The target is a TPR repeat-containing protein from Desulfatibacillum aliphaticivorans: MLGKFDQAEPLYKRAMQITEKTYGRNNPNTANVLFNTGLLCYSRKEYKKAVELVAEATDIMEKTLGADHPETIRYKDNLKNLRKMMD

The starting binder is an antibody Fv: VH: QVQLVQSGAEVKKPGSSVKVSCKASGGTFSNYHISWVRQAPGQGLEWMGGILPKFRATNYAQKFQGRVTITADESTSTAYMELSSLRSEDTAVYYCARNRGPLDDSRGFFTASFGIWGQGTTVTVSS VL: QSALTQPASVSASPGQSITISCTGTSSDVVFFDLVSWYQQHPGKAPKLLIFDVSKRPSGVSHRFSGSKSGNTASLTISGLQAEDEADYYCASADAQFRGVFGTGTKVTVL

A model of the two together, with the target as the first chain:
Amino acid sequence: MLGKFDQAEPLYKRAMQITEKTYGRNNPNTANVLFNTGLLCYSRKEYKKAVELVAEATDIMEKTLGADHPETIRYKDNLKNLRKMMD
Amino acid sequence: QVQLVQSGAEVKKPGSSVKVSCKASGGTFSNYHISWVRQAPGQGLEWMGGILPKFRATNYAQKFQGRVTITADESTSTAYMELSSLRSEDTAVYYCARNRGPLDDSRGFFTASFGIWGQGTTVTVSS
Amino acid sequence: QSALTQPASVSASPGQSITISCTGTSSDVVFFDLVSWYQQHPGKAPKLLIFDVSKRPSGVSHRFSGSKSGNTASLTISGLQAEDEADYYCASADAQFRGVFGTGTKVTVL
């Protein structure tokens, strides 16, 4: 367990830089990278940060694919569940 | 140990859809990434997409976006891959594969590290 | 989606060592510290040989080893045996966490 997250964080930051440069901020690919960052934060028990990242990803999905798109609905469901973990 | 057992071979007509199942037994399911990988005759391995069942978090290869749907049923420990608008070039063996480590024992995101593979499902698309 | 380039074929005699390369561009190989290698015999599902560049799962022969330098990962098979005749694939993920397989290498034991 020790060292896994140290190795992952630089790779994630690089992935986000590449993705944002290629597709821009308001794009489903960028939302996917933000969502995966939220999963990294969740696995580290950083629930507040996980919620912030998934909320941003959800907002992007709503603006790009629409509120009724199946992927947007799945992001909203996950955001709801993550928010329940915050007190 | 953990096994992935896939549904049987299918023969399909162009324009139809196919849905392949992948049942996990002997271990936990929902906290592991499940991927679908296909191989056309004489060709290499091609990643199609995957799912993390706990979050129903999906990701698809660009080539298959819009034609592939990957789902999971946690109560039966079964993942599904549905490919629509079939063409002859979709003739292939379709594998499911589970990531080596679960979310909480990995880097917290998908890695292409497939520790367990299903036996494969042959899908033949012909008129 | 990016591809990982491998030689189409490699051959050697029993007892020799071979090395299979897997090369991507720096922008496409963001997760090259997570490269994995698979062996596939005809008609069989792939089998994981190496993960995280150089780690061997339990039950995989010490004759298989992995390394990387720059944007190239390598699989080395030492003490080549007849059963090593198979197709070999590297895999990694791109910047959007999509799986990427190498083009594949057929190993022939002479």
């Amino acid at each position: 367990m020790l060292g896994k997250f140290d190795q992952a964080e630089p790779l994630y930051k690089r992935a986000m830089q590449i993705t944002e440069k290629t597709y821009g901020r308001n794009n489903p690919n960028t939302a996917n990278v933000l969502f995966n960052t939220g999963l990294l934060c969740y696995s580290r028990k950083e629930y507040k940060k996980a919620v912030e990242l998934v909320a941003e990803a959800t907002d992007i999905m709503e603006k790009t694919l629409g509120a009724d798109h199946p992927e947007t609905i799945r992001y909203k469901d996950n955001l709801k569940n993550l928010r329940k973990m915050m007190d | 140990q953990v096994q992935l057992v896939q549904s049987g071979a299918e023969v399909k007509k162009p324009g139809s859809s196919v849905k392949v199942s992948c049942k996990a037994s002997g271990g936990t399911f929902s906290n592991y990434h499940i991927s679908w990988v296909r191989q056309a005759p004489g060709q290499g391995l091609e990643w199609m997409g995957g799912i993390l069942p706990k979050f129903r978090a999906t990701n698809y290869a660009q080539k298959f976006q819009g034609r592939v749907t990957i789902t999971a049923d946690e109560s039966t420990s079964t993942a599904y891959m549905e490919l629509s608008s079939l063409r002859s070039e979709d003739t292939a063996v379709y594998y499911c594969a589970r990531n080596r480590g679960p979310l909480d024992d990995s880097r917290g995101f998908f890695t292409a590290s497939f520790g367990i593979w299903g036996q494969g499902t042959t899908v033949t698309v012909s008129s | 989606q990016s591809a990982l380039t491998q030689p189409a074929s490699v051959s050697a005699s029993p007892g020799q060592s071979i090395t299979i390369s897997c090369t991507g561009t720096s922008s496409d190989v963001v997760f090259f510290d997570l490269v994995s290698w698979y062996q596939q015999h005809p008609g069989k599902a792939p089998k994981l040989l190496i993960f995280d560049v150089s780690k061997r799962p339990s039950g995989v022969s010490h004759r298989f080893s992995g390394s990387k330098s720059g944007n190239t990962a390598s699989l080395t098979i030492s003490g080549l045996q007849a059963e090593d005749e198979a197709d070999y694939y590297c895999a990694s993920a791109d910047a959007q966490f999509r799986g990427v397989f190498g083009t594949g290498t057929k190993v022939t034991v002479l």

The site is a helical surface shared between the two antibody chains. The light chain covers target Leu11, Ala15, Ile18 and Thr19 and reaches across to Asn29, Val33 and Asn36. Heavy-chain CDR-H2 lies against target Phe35, Leu39, Tyr42 and Asn78, while CDR-H3 stretches from target Tyr42 to Ala8.

Numbering runs sequentially along each chain rather than following an antibody scheme. All structures and binding effects described here are computed, not measured.

## Mutant 1: light-chain 27 and 98

Per the model, light-chain p.Ser27Tyr/p.Arg98Gln probably leaves affinity about where it was. The tyrosine rests against target Ile18, which the serine only grazes, while the glutamine gives up the arginine's hydrogen bond to target Asn29. Light-chain Gln96 also loses its packing against target Thr19. Gain and loss may cancel, or each may be minor. The starting design stays.

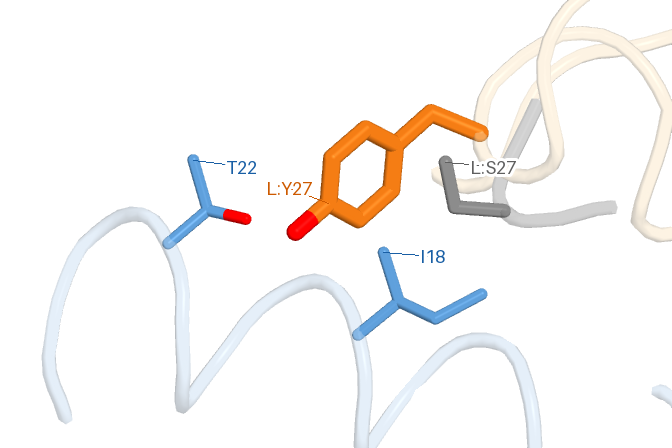
Light-chain p.Ser27Tyr beside target Ile18 and Thr22, with the old side chain in gray, the new in orange and target residues in blue. In every panel, a dashed line is a polar contact in that particular model; only those that persist from model to model count as bonds in the text.

## Mutant 2: light-chain 34

Predicted affinity after light-chain p.Leu34Tyr is essentially unchanged. Leucine and tyrosine both lean on target Leu11, so the ring seems to supply much the same nonpolar contact. The hydrogen bond from light-chain Arg98 to target Asn29 disappears at no evident cost. The substitution is set aside.

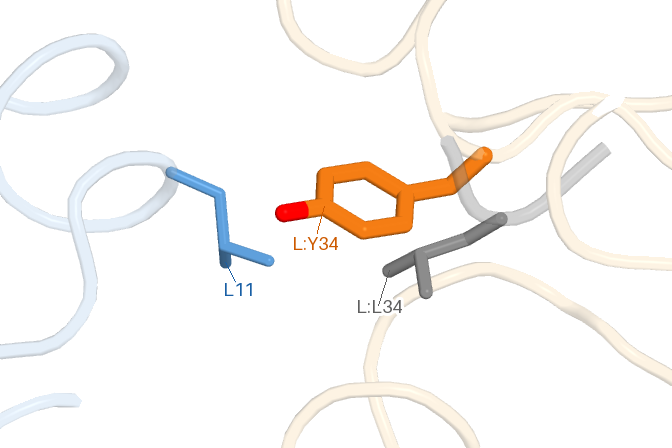
Light-chain p.Leu34Tyr next to target Leu11.

## Mutant 3: light-chain 27

For light-chain p.Ser27Gly, the computation gives practically unaltered binding. Glycine, like serine, only brushes target Ile18, and elsewhere heavy-chain Phe109 picks up target Tyr12. The serine side chain apparently contributes little at this edge of the site. The starting design remains the best design so far.

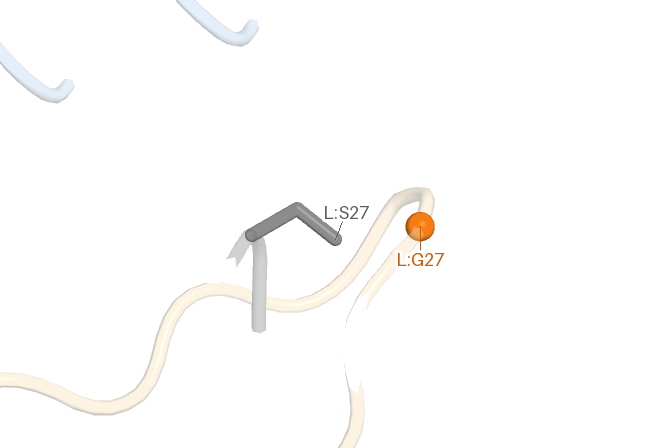
Light-chain p.Ser27Gly, with the old binder laid onto the new pose and no target residue near enough to draw.

## Mutant 4: light-chain 97 and 98

Introduce light-chain p.Phe97Tyr/p.Arg98Trp and you get a large decline in predicted binding. The phenylalanine sits against target Val33 and Asn36, whereas the tyrosine finds no stable partner. The tryptophan instead packs and hydrogen-bonds at target Asn36, abandoning the arginine's bond to Asn29. The pose shifts, and light-chain Ala95 and Gln96 lose their packing on target Ile18 and Thr19, respectively. The bulky indole may be displacing CDR-L3, although this pair cannot separate the two effects. Neither is kept.

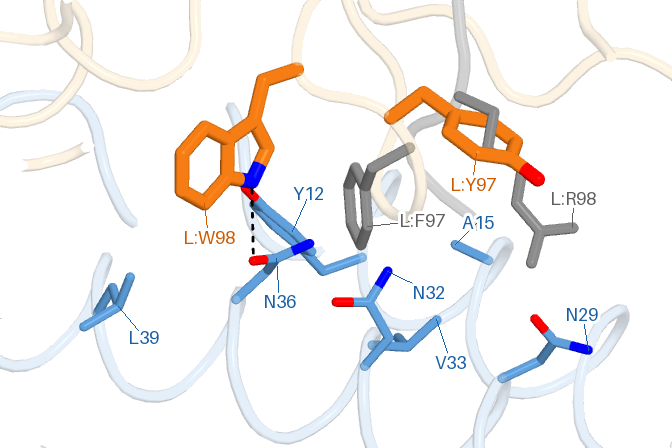
Light-chain p.Phe97Tyr/p.Arg98Trp among target residues including Asn29, Val33 and Asn36.

## Mutant 5: heavy-chain 55 and 109

Against the best design so far, heavy-chain p.Phe55Tyr/p.Phe109Leu likely loses on modelled binding. The tyrosine keeps target Leu39, Tyr42 and the backbone hydrogen bond to Asn78, but its packing moves from Asn78 to Leu82. The leucine leaves target Ala8 for Leu11 and Tyr12, with a backbone bond to the latter. Heavy-chain Lys54 stops hydrogen-bonding to target Tyr42. The decline cannot be assigned to either substitution, and both are dropped.

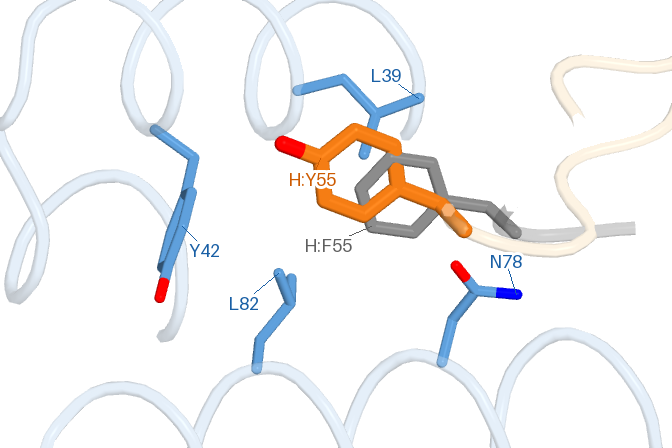
Heavy-chain p.Phe55Tyr with target Leu39, Tyr42, Asn78 and Leu82.

## Mutant 6: heavy-chain 55

According to the model, heavy-chain p.Phe55His probably lowers affinity. Histidine still meets target Leu39 and Tyr42 and keeps the backbone bond to Asn78, but trades packing on Asn78 for another hydrogen bond. The bond between heavy-chain Lys54 and target Tyr42 goes again. My reading is that this largely hydrophobic patch prefers phenylalanine to a smaller, polar ring that costs more to desolvate. Phenylalanine stays.

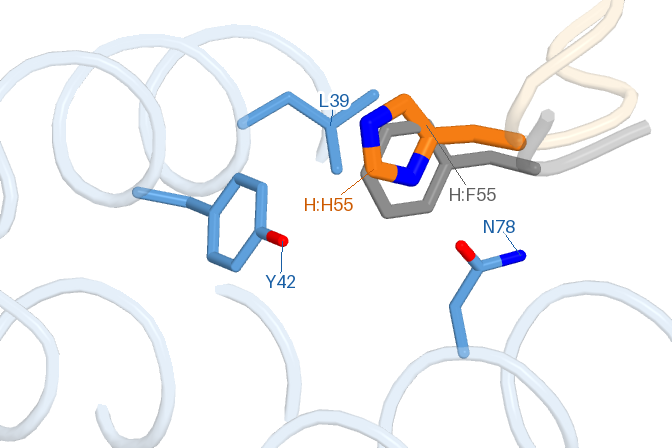
Heavy-chain p.Phe55His with target Leu39, Tyr42 and Asn78.

## Mutant 7: heavy-chain 110

After heavy-chain p.Phe110Tyr, expected affinity is about the same. The phenylalanine just skims target Asn36, while the tyrosine settles against target Tyr12. That looks like a fuller contact, yet it brings no clear benefit, and the mutant is not carried forward.

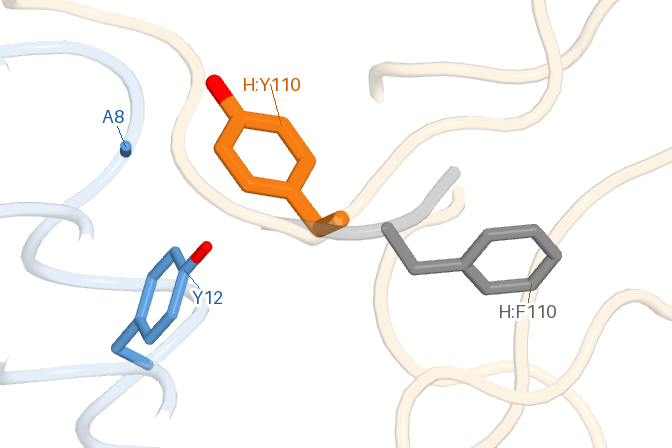
Heavy-chain p.Phe110Tyr near target Ala8 and Tyr12.

## Mutant 8: heavy-chain 57

Heavy-chain p.Ala57Ile is computed to bind more tightly. Alanine reaches only target Phe35, whereas isoleucine spans Phe35 and Tyr75, plausibly filling space between aromatic rings that a methyl group leaves open. Elsewhere, heavy-chain Leu103 gains target Leu39 and light-chain Val30 makes a backbone bond to target Arg14, while light-chain Gln96 loses packing on target Thr19. This becomes the best design so far.

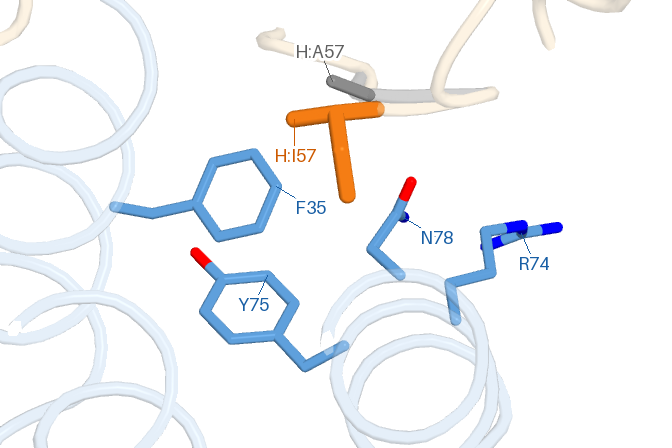
Heavy-chain p.Ala57Ile with target Phe35, Arg74, Tyr75 and Asn78.

## Mutant 9: heavy-chain 103

Put in heavy-chain p.Leu103Phe and there is no real shift in predicted binding. Leucine touches target Leu39, Tyr42 and Ser43, and phenylalanine retains only Tyr42. The backbone of heavy-chain Arg107, Gly108 and Phe109 now bonds to target Tyr12, while heavy-chain Lys54 and light-chain Val30 lose their hydrogen bonds to the target. The loop seems to exchange one set of contacts for a comparable one. Leucine is retained.

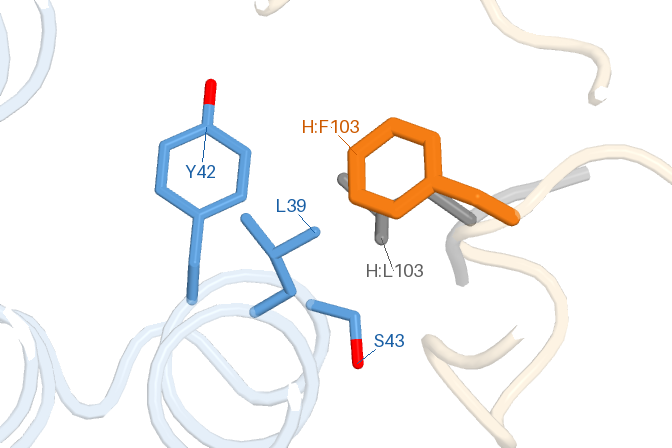
Heavy-chain p.Leu103Phe beside target Leu39, Tyr42 and Ser43.

## Mutant 10: light-chain 34

Set against the best design so far, which now carries heavy-chain Ile57, light-chain p.Leu34Tyr likely ties on computed binding. Either side chain again rests on target Leu11. Nearby, light-chain Val30 loses its backbone bond to target Arg14, and light-chain Phe31 comes away from target Ala15. The ring appears to offer no net advantage and is left out.

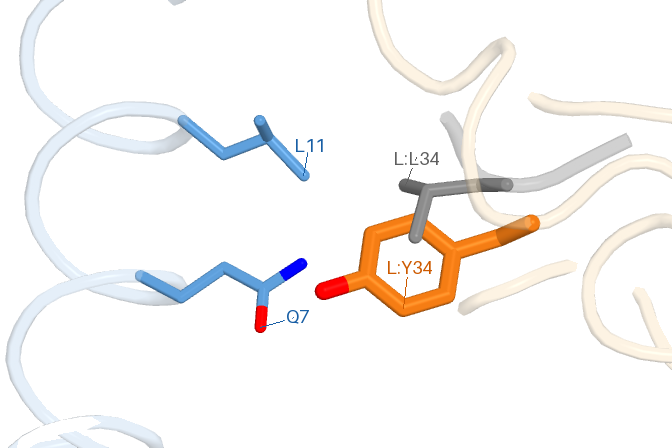
Light-chain p.Leu34Tyr with target Gln7 and Leu11.

## Mutant 11: heavy-chain 33 and 103

The model suggests that heavy-chain p.His33Ala/p.Leu103Phe probably reduces affinity. Neither histidine nor alanine holds a lasting target contact, and the phenylalanine now keeps target Leu39 while losing Tyr42 and Ser43. Contacts elsewhere shift in both directions. Since p.Leu103Phe alone is neutral, suspicion falls on p.His33Ala or the combination. The histidine may support neighbouring loops, though the contacts do not show this. The pair is discarded.

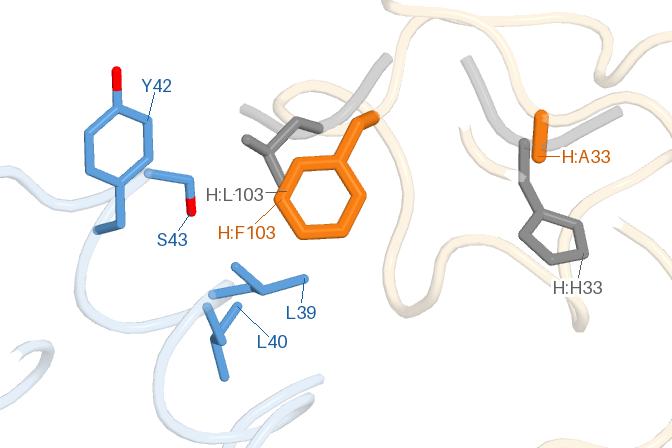
Heavy-chain p.His33Ala/p.Leu103Phe with target Leu39, Leu40, Tyr42 and Ser43.

## Mutant 12: heavy-chain 102 and light-chain 34

Predicted affinity after heavy-chain p.Pro102Ser/light-chain p.Leu34Tyr is improved. Neither proline nor serine steadily engages the target, and the tyrosine simply keeps target Leu11. Around it, light-chain Val30 gains packing on target Ala15 but loses its bond to Arg14, and light-chain Phe31 gains target Tyr12. Heavy-chain Lys54 loses its bond to target Tyr42, and heavy-chain Leu103 its packing on target Ser43.

The tyrosine alone ties on this same background, so the serine seems to be needed, by itself or in partnership. Removing proline's backbone constraint may let CDR-H3 and CDR-L1 settle differently. Both substitutions enter the best design so far.

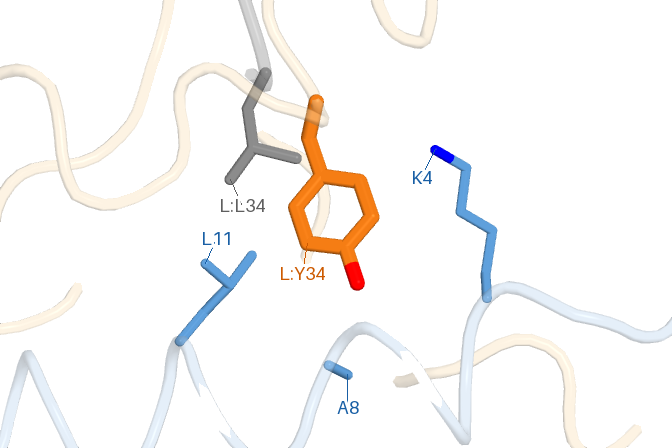
Light-chain p.Leu34Tyr with target Lys4, Ala8 and Leu11.

## Mutant 13: heavy-chain 54

For heavy-chain p.Lys54Ile, the computed result is weaker binding. The lysine lies against target Tyr42, while the shorter, branched isoleucine makes no persistent contact. Light-chain Gln96 gains a backbone bond to target Asn32. The lost packing may not be the cause, since a β-branched, uncharged residue could also suit this loop poorly. Lysine stays.

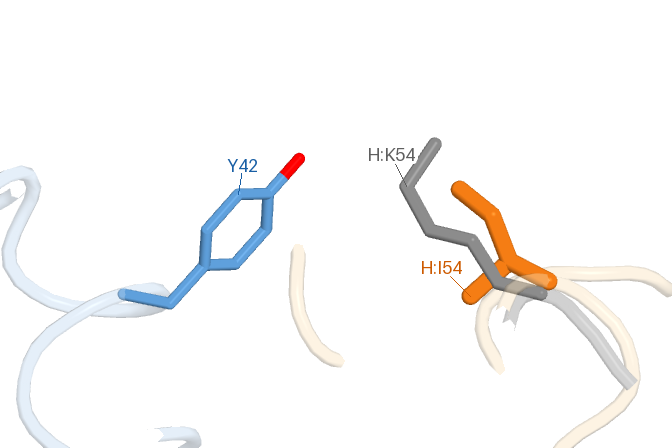
Heavy-chain p.Lys54Ile beside target Tyr42.

## Mutant 14: heavy-chain 52

Make heavy-chain p.Leu52Ile and modelled binding hardly moves. Leucine presses against target Leu39, which isoleucine scarcely reaches, and heavy-chain Lys54 slips off target Tyr42. Neither contact seems essential, so lost packing alone is a poor explanation for the previous mutant. The best design so far is unchanged.

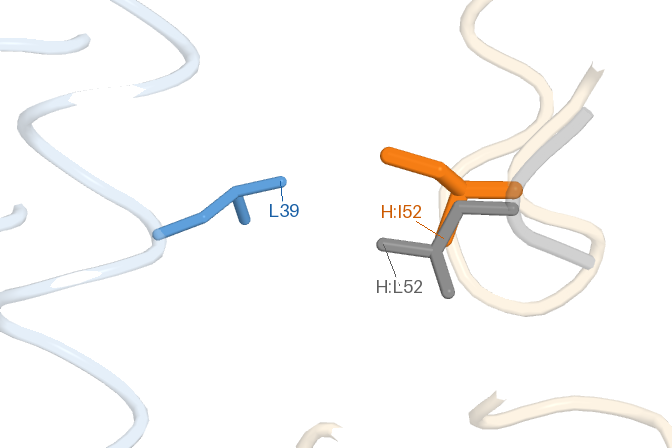
Heavy-chain p.Leu52Ile beside target Leu39.

## Mutant 15: light-chain 97

Compared with the best design so far, light-chain p.Phe97Tyr is a likely tie in predicted binding. The ring keeps target Val33 and Asn36, loses Tyr12 and adds a hydrogen bond to Thr37. Light-chain Gln96 moves from target Asn29 to Val33. Tolerance of the hydroxyl points toward the tryptophan, or the pairing, as the trouble in mutant 4, though the background differs. Phenylalanine is kept.

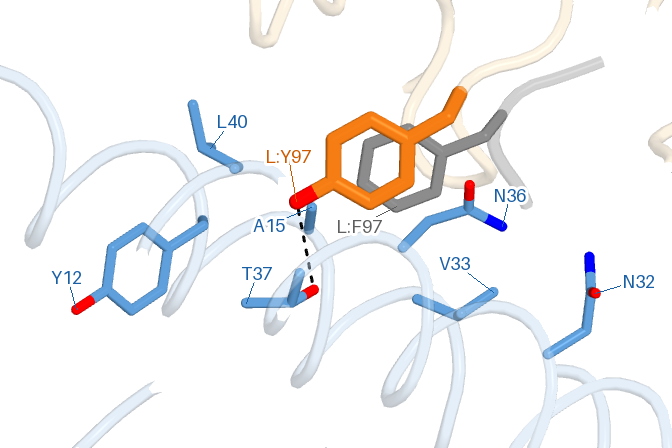
Light-chain p.Phe97Tyr among target residues including Tyr12, Val33, Asn36 and Thr37.

## Mutant 16: heavy-chain 57

Per the model, heavy-chain p.Ile57Phe probably boosts affinity. Isoleucine by now touches target Phe35, Arg74 and Tyr75, and phenylalanine keeps just the aromatic partners. Heavy-chain Ser106 gains a backbone bond to target Arg44, while heavy-chain Lys54 leaves target Tyr42. The progression from alanine through isoleucine to phenylalanine suggests that this aromatic patch rewards a larger nonpolar surface. This mutant becomes the best design so far.

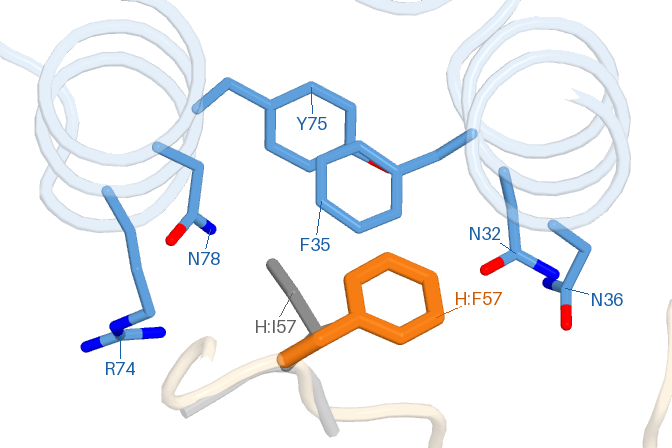
Heavy-chain p.Ile57Phe among target residues including Phe35, Arg74 and Tyr75.

## Mutant 17: heavy-chain 58 and 59

Expected affinity after heavy-chain p.Thr58Lys/p.Asn59Tyr is sharply reduced. The threonine lightly touches target Asn32, Glu71 and Arg74, while the lysine grazes only Arg74, placing like charges close together. The tyrosine pushes up against target Asn36, where the asparagine merely brushes Asn32. Heavy-chain Leu52 gains target Leu39, but heavy-chain Phe55, Ser106 and Phe109 lose target Leu82, Arg44 and Leu39, respectively. Repulsion, crowding or both could be responsible. Neither substitution is kept.

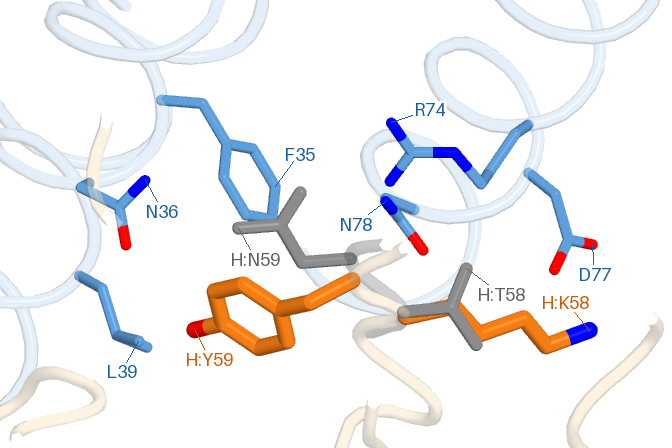
Heavy-chain p.Thr58Lys/p.Asn59Tyr near target Phe35, Asn36 and Arg74, with the old binder laid onto the new pose.

## The resulting design

The best design overall is mutant 16, which carries heavy-chain p.Ala57Phe/p.Pro102Ser and light-chain p.Leu34Tyr. It is predicted to bind far better than the start, with a confidently modelled interface.

Its sequence is: VH: QVQLVQSGAEVKKPGSSVKVSCKASGGTFSNYHISWVRQAPGQGLEWMGGILPKFRFTNYAQKFQGRVTITADESTSTAYMELSSLRSEDTAVYYCARNRGSLDDSRGFFTASFGIWGQGTTVTVSS VL: QSALTQPASVSASPGQSITISCTGTSSDVVFFDYVSWYQQHPGKAPKLLIFDVSKRPSGVSHRFSGSKSGNTASLTISGLQAEDEADYYCASADAQFRGVFGTGTKVTVL

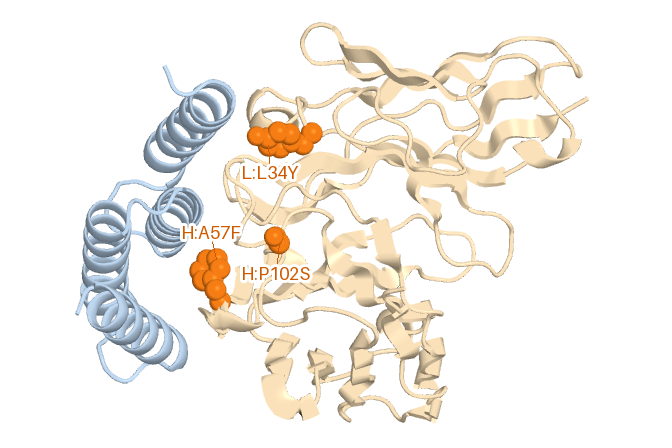
The whole final complex, with the target in pale blue, the binder in pale orange and side chains that differ from the start as orange spheres.

## What the target wants

The predictions favor nonpolar aromatic rings in CDR-H2: heavy-chain Phe57 against target Phe35 and Tyr75, and heavy-chain Phe55 against target Leu39, Tyr42, Asn78 and Leu82. Heavy-chain Leu103 and Phe109 extend that hydrophobic cover over target Tyr42, Leu39 and Asn36. Across the site, light-chain Phe31 and Tyr34 cover target Leu11, and light-chain 97 accepts phenylalanine or tyrosine against target Val33 and Asn36. Light-chain Ala95 and Gln96 supply hydrogen bonds to target Thr19, though neither is varied here.

Residues without steady target contact appear to matter too. The predictions favor heavy-chain Ser102 together with light-chain Tyr34, and keeping heavy-chain His33 and Lys54. They disfavor histidine at heavy-chain 55, isoleucine at heavy-chain 54 and, most strongly, the bulkier pairs light-chain Tyr97/Trp98 and heavy-chain Lys58/Tyr59. An added hydrogen bond or peripheral contact often buys nothing, and the clearest predicted gains come from filling the aromatic patch at target Phe35 and Tyr75.